Student: The target is lipid A deacylase from Betaproteobacteria. Its site presents aromatic and aliphatic side chains on strands, with charged groups nearby. How does a 68-residue minibinder cover such a greasy surface while accommodating those charges?

Target: MDKNIAASFAAAAMLAAAQPAGAVDGVSFEIGTGDATDMARAGVQWKWKSRWFDTGNWHLGGYWELSAGYWKGNGSAGGNTSLVDLGLTPVFRLQQTSLSSVSPYLEAAIGFHYLSRKRIHSGKSFGTNFNFGDHIGAGIRFGDRGRYDLGVRVQHLSNGGIKDPNPGIEFAQLRFQVHFD

Starting binder: LKELVRAIKAVIRAEAKAEGKENSPEIKEELDDLELFAAAYKRKFELVGKALAGTITPDEMQELISFF

Predicted structure:
Amino acid sequence: MDKNIAASFAAAAMLAAAQPAGAVDGVSFEIGTGDATDMARAGVQWKWKSRWFDTGNWHLGGYWELSAGYWKGNGSAGGNTSLVDLGLTPVFRLQQTSLSSVSPYLEAAIGFHYLSRKRIHSGKSFGTNFNFGDHIGAGIRFGDRGRYDLGVRVQHLSNGGIKDPNPGIEFAQLRFQVHFD
Amino acid sequence: LKELVRAIKAVIRAEAKAEGKENSPEIKEELDDLELFAAAYKRKFELVGKALAGTITPDEMQELISFF
């Protein structure tokens, strides 16, 4: 699928996810590497209004993240190419409730991703364009009302075995976000 | 989830129609792959929920592990 089809896929996913009206609650950028592949990703977020297990000190909440990423293979075995990774991810985040200082969090997610190509280098070919994007992450919010967010993620993408080949790919990522609330 | 899958299918079909390949085997495969993946996504999410709630069975745990 070429870049025009990938852009149309992103547009359709955004329209379906954004049927409830709502302003974007943040923007993010992340970079990462793993399995002889480098990646960058930009995202926008919509925070959920619900909070769970609110103890006064910590709470479980979350957000939807719509993302567009770019992967570039850099393996020494060759066959290196690039692809666009479009994702829609519900992220669950355990956040220290007070944002008056440096406020830590943990997060986990199971994302819905589309890869514009099924191969990134000779060692990684995927059976489907559609893949999970699972991650765990940790970070801190800081600045005025927690405006800034710096974190790390470890992400595993695979199709869950629904179609071969399914080698999976793993990234370690550094992420920065600006919150708009 | 059903609404998301429906929207993605519409985009895939519209782009294929614009390129004159809407009935090609490649587009049919992509649409079929989308259906398979959407079902797996729903199931994986359900199983993670059961694991967190402590209601997952040993067979369901093996199924969950198979999605990784």

Tutor: Every structure and binding outcome here is computed, not measured. The binder has three helices, and the second lies across target Ile110, Phe112, Phe130 and Phe132.

Student: Does changing binder Phe45 to Trp raise, lower or preserve binding?

Tutor: It raises predicted binding, and this variant becomes the working design. On the second helix, Trp45 keeps the old contacts with target Phe92 and Ile110 but loses target Pro90. Its broader ring may cover the remaining pair better.

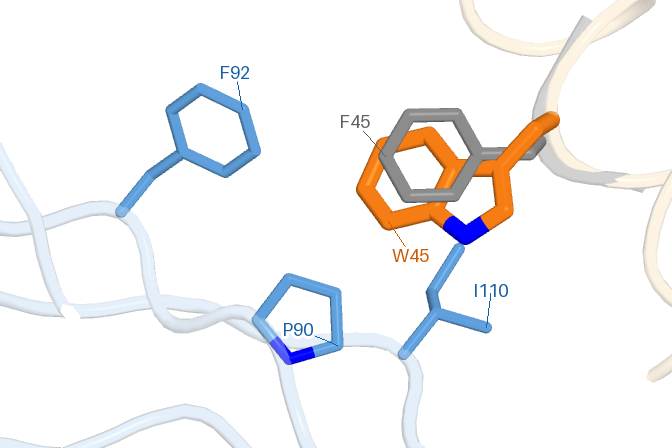
Phe45 to Trp beside target Pro90, Phe92 and Ile110, with the old side chain gray, the new one orange and target residues blue. These views use one predicted model apiece and draw its polar contacts as dashes; the text counts only contacts that most of the models share.

Student: In what direction, if any, do Glu30 to Trp and Lys44 to Phe move binding?

Tutor: Sharply downward in the prediction, so both are dropped. Binder Glu30 rests against target Phe130, while binder Lys44 lies on target Ile110 and Phe132 and pairs with target Asp134. Phenylalanine cannot form that salt bridge, a plausible cost, but the variant cannot be placed reliably and either change could be responsible.

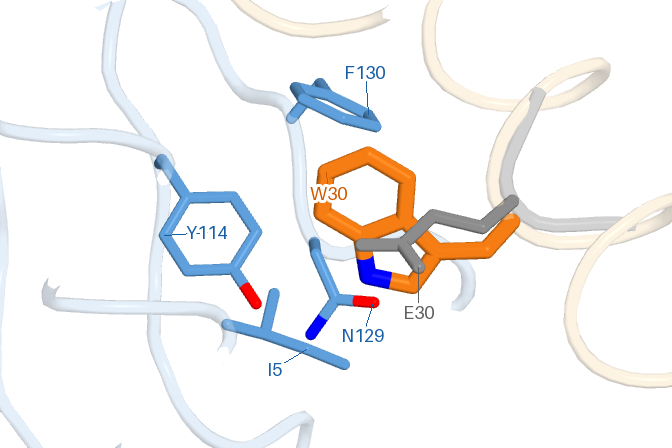
Glu30 to Trp, laid onto the earlier pose, near target Tyr114, Asn129 and Phe130.

Student: How does a variant with Ile12 to Met, Glu15 to Tyr, Phe37 to Trp and Ala40 to Phe compare?

Tutor: It is predicted to bind far more weakly, so the working design stands. Binder Phe37 nestles among target Phe112, Phe130, Asn131, Phe132 and Ile162, and binder Ala40 grazes the last two. Enlarging both might crowd this patch, but no dependable pose emerges, and the two first-helix changes could also contribute.

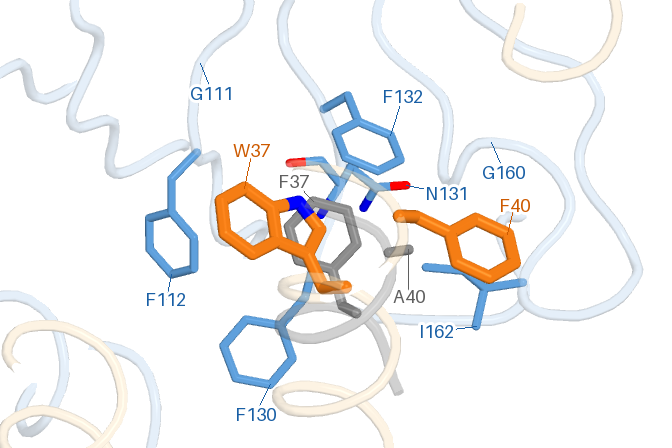
Phe37 to Trp and Ala40 to Phe among target Phe112, Phe130, Phe132 and Ile162.

Student: Does Glu15 to Asp make a stronger binder or a weaker one?

Tutor: Neither; predicted binding is about equal, and glutamate stays. From the first helix, Glu15 touches target Asn4 and hydrogen-bonds to target Ser8 and the backbone of target Ile5. The shorter aspartate only brushes that asparagine, suggesting those bonds add little.

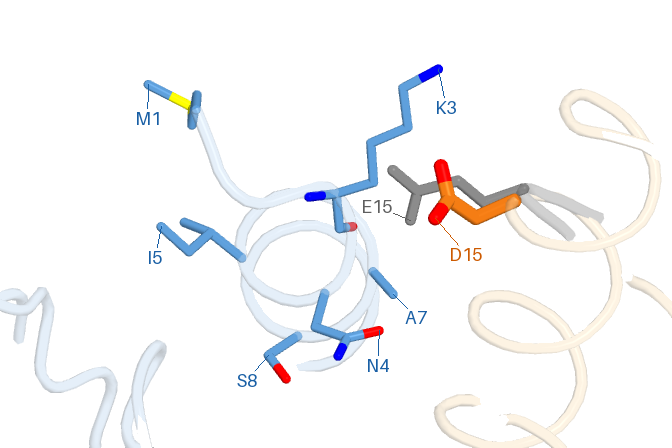
Glu15 to Asp near target Asn4, Ile5 and Ser8.

Student: Do Glu15 to Leu and Trp45 to Met raise, lower or preserve binding?

Tutor: They roughly preserve predicted binding and are not kept. Binder Leu15 has no lasting contact, and Met45 holds target Ile110 but loses target Phe92. A new hydrogen bond from binder Glu30 to target Tyr114 may compensate.

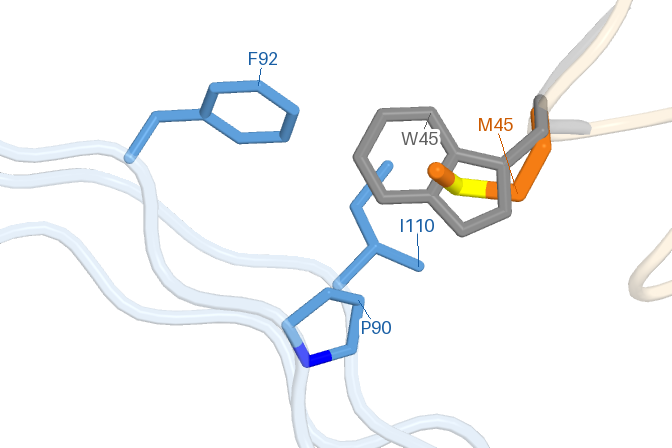
Trp45 to Met beside target Pro90, Phe92 and Ile110.

Student: Which way, if any, does binding move with Ile12 to Val, Glu19 to Leu, Tyr41 to His and Lys44 to Arg?

Tutor: Far downward, as computed, and none is retained. Binder positions 12 and 19 have little or no contact beforehand. Binder Tyr41, however, hydrogen-bonds to the backbone of target Ile110 and lies against target Gly111, Phe112 and Phe132. Histidine may not reach as far, and arginine may alter the pairing with target Asp134. Without a trustworthy pose, both ideas remain conjecture.

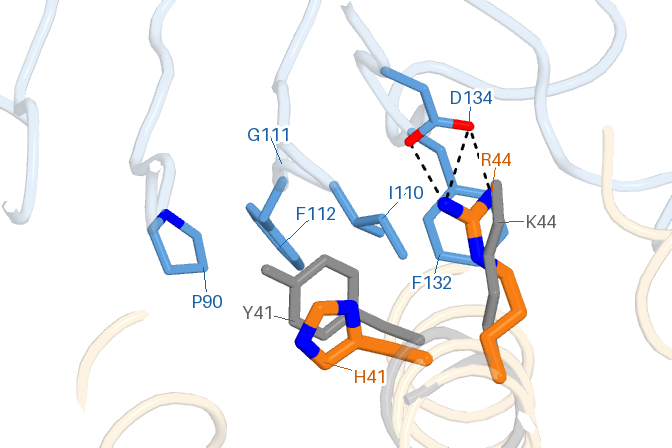
Tyr41 to His and Lys44 to Arg near target Ile110, Phe112, Phe132 and Asp134.

Student: How does the design bind with Glu30 to Leu and Leu34 to Asn?

Tutor: Much more weakly in the model, so the pair is set aside. Both second-helix positions still touch target Phe130, so the contacts alone do not explain it. Placing asparagine's polar amide against a greasy ring may be costly.

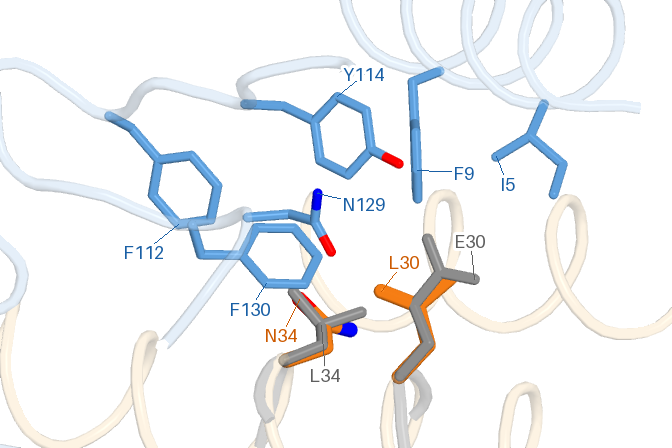
Glu30 to Leu and Leu34 to Asn near target Phe112, Tyr114 and Phe130.

Student: Is the Ala7 to Phe variant stronger or weaker?

Tutor: Neither; expected binding is similar, and alanine remains. This first-helix residue skims target Ala12, and the ring merely skims target Ala13 as well, apparently burying little extra surface.

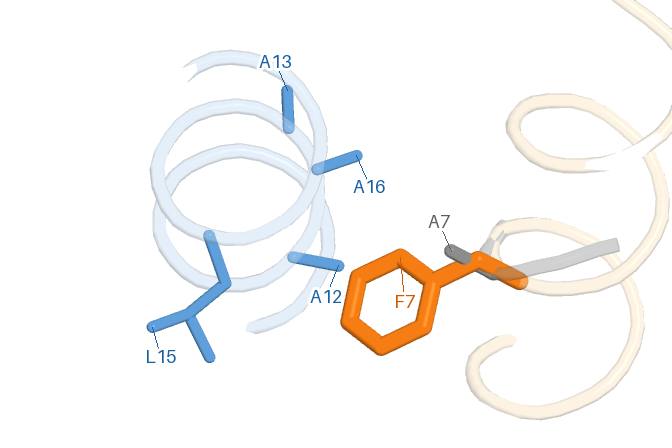
Ala7 to Phe near target Ala12 and Ala13.

Student: Does Phe37 to Met raise, lower or preserve binding?

Tutor: It greatly lowers predicted binding, so phenylalanine stays. Methionine reaches the same neighbours plus target Asn159. Elsewhere, binder Ala40 and Phe68 gain contacts while binder Leu1 and Phe67 lose some. A flexible chain probably fits among target Phe112, Phe130 and Phe132 less well than a rigid, flat ring.

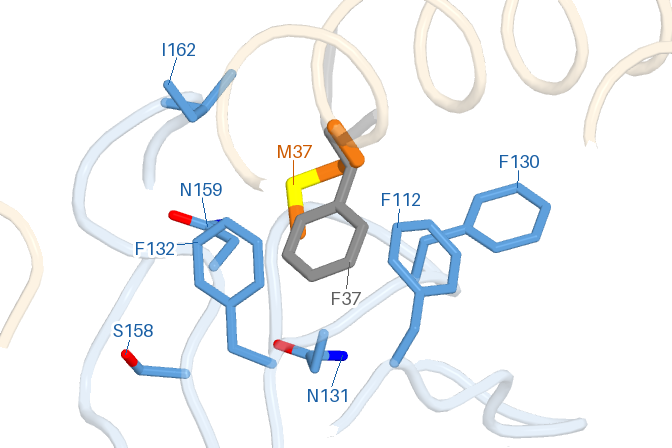
Phe37 to Met, with the old binder laid onto the new pose, among target Phe112, Phe130 and Phe132.

Student: In what direction, if any, do Glu30 to Leu and Phe67 to Leu move binding?

Tutor: Upward, by prediction, and both enter the working design. Binder Leu30 keeps target Phe130 and adds target Asn129. On the third helix, Leu67 loosens its contact with target Phe132 and Gly160, while binder Phe68 gains a backbone hydrogen bond with target Ser158. Neither change is isolated, but the result suggests that Asn34 was the liability in the earlier pairing with Leu30.

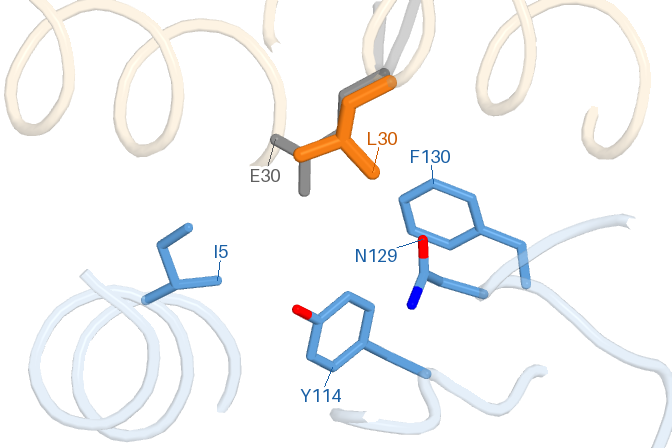
Glu30 to Leu beside target Asn129 and Phe130.

Student: How does a variant with Val11 to Ile, Glu15 to Tyr, Glu19 to Asn and Ser66 to Ala compare?

Tutor: It is predicted to bind more tightly, and all four carry forward. Binder position 11 shifts its light touch from target Ser8 to Phe9, and Tyr15 keeps target Ile5 but loses target Asn4. Binder Asn19 has no stable partner, and Ala66 grazes target Gly160 and Gly161 as serine does. These peripheral contacts leave the gain unexplained.

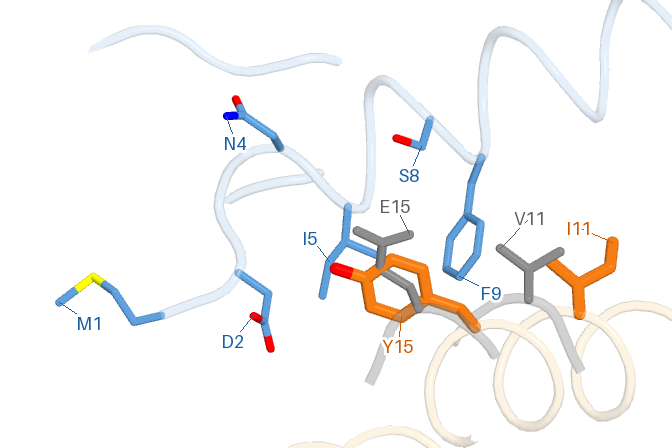
Glu15 to Tyr and Val11 to Ile near target Asn4, Ile5, Ser8 and Phe9.

Student: Do Glu26 to Asn and Leu34 to Tyr give a stronger binder or a weaker one?

Tutor: A far weaker one, as modelled, so neither is adopted. Binder position 26 has no persistent contact either way. Tyr34 still meets target Phe112 and Phe130, but binder Leu1, Leu4 and Ile8 all lose target Phe112. The bulkier ring may push the first helix away.

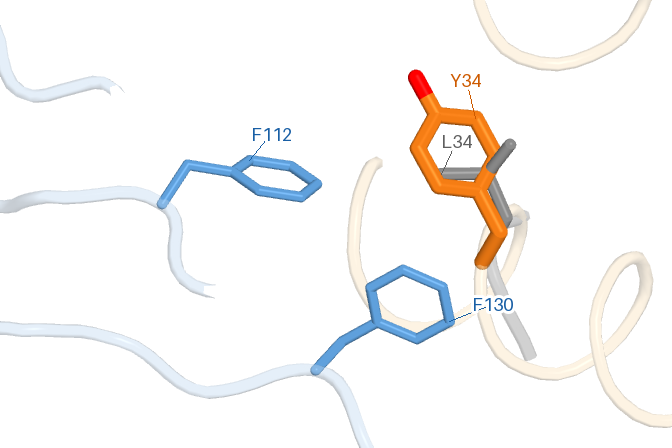
Leu34 to Tyr, with the old binder laid onto the new pose, beside target Phe112 and Phe130.

Student: Do Ile8 to Arg and Tyr41 to Ile raise, lower or preserve binding?

Tutor: They lower predicted binding steeply and are discarded. Binder Arg8 leaves target Phe112 and brings charge near a hydrophobic surface. Ile41 still touches target Phe112 and Phe132 but loses target Ile110, Gly111 and the backbone hydrogen bond. Binder Leu4 and Leu34 also slip off target Phe112. Either change could be to blame.

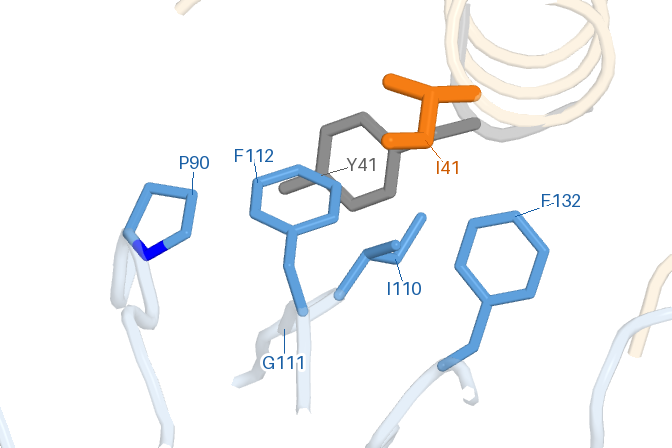
Tyr41 to Ile near target Ile110, Gly111, Phe112 and Phe132.

Student: Which way, if any, does Phe68 to Thr move binding?

Tutor: Predicted binding hardly moves, so phenylalanine remains. The binder's terminal residue trades contact with target Asp134 for backbone hydrogen bonds with target His156 and Ser158, apparently an even exchange.

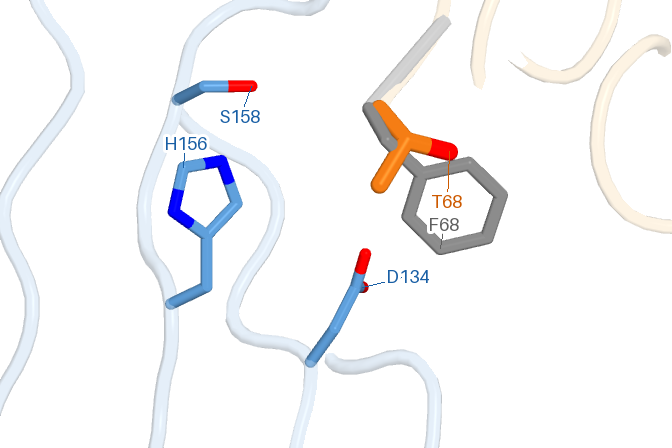
Phe68 to Thr near target Asp134, His156 and Ser158.

Student: How does the design bind with Leu30 to Tyr and Leu34 to Glu?

Tutor: Far more weakly in the prediction, leaving the working design unchanged. Binder Tyr30 loses target Phe130, Glu34 loses target Phe112, and binder Ala40 comes off target Phe132. Burying a carboxylate against target Phe130 is probably unfavorable, though both changes may matter.

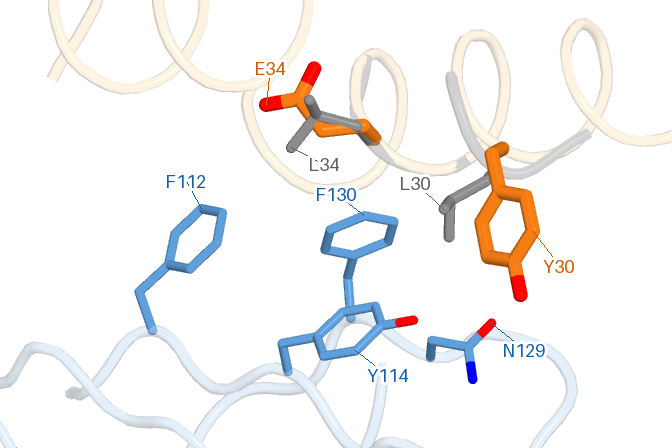
Leu30 to Tyr and Leu34 to Glu near target Phe112, Asn129 and Phe130.

Student: Which design is best overall?

Tutor: The one carrying Ile11, Tyr15, Asn19, Leu30, Trp45, Ala66 and Leu67. It is predicted to bind far better than the start, with a confidently modelled interface.

Final binder: LKELVRAIKAIIRAYAKANGKENSPEIKELLDDLELFAAAYKRKWELVGKALAGTITPDEMQELIALF

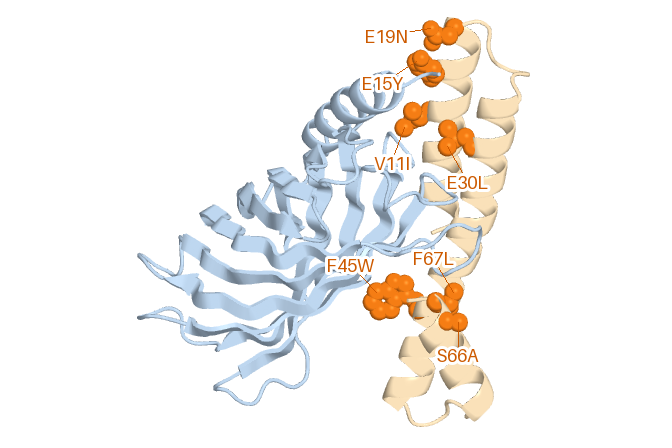
The final complex, with the target pale blue, the binder pale orange and side chains that differ from the start as orange spheres.

Student: What does this target want from a binder?

Tutor: The predictions favor a closely fitted hydrophobic face on the second helix. That means binder Phe37 among the target's phenylalanines, Leu30 and Leu34 against target Phe130, and Tyr41 bonding to the backbone of target Ile110. At binder position 45, tryptophan beats phenylalanine, though methionine is tolerated in one combination. Binder Leu1, Leu4 and Ile8 cover target Phe112, while binder Lys44 pairs with target Asp134, and binder Glu29 and Asp33 with target Lys163.

Binder positions 7, 15 and 68 appear tolerant. The clearest thing to avoid is methionine at 37. With less certainty, since those changes come in combinations, the predictions also disfavor polar, charged or bulkier residues at 34, extra bulk at 37 and 40, and replacing binder Ile8, Tyr41 or Lys44.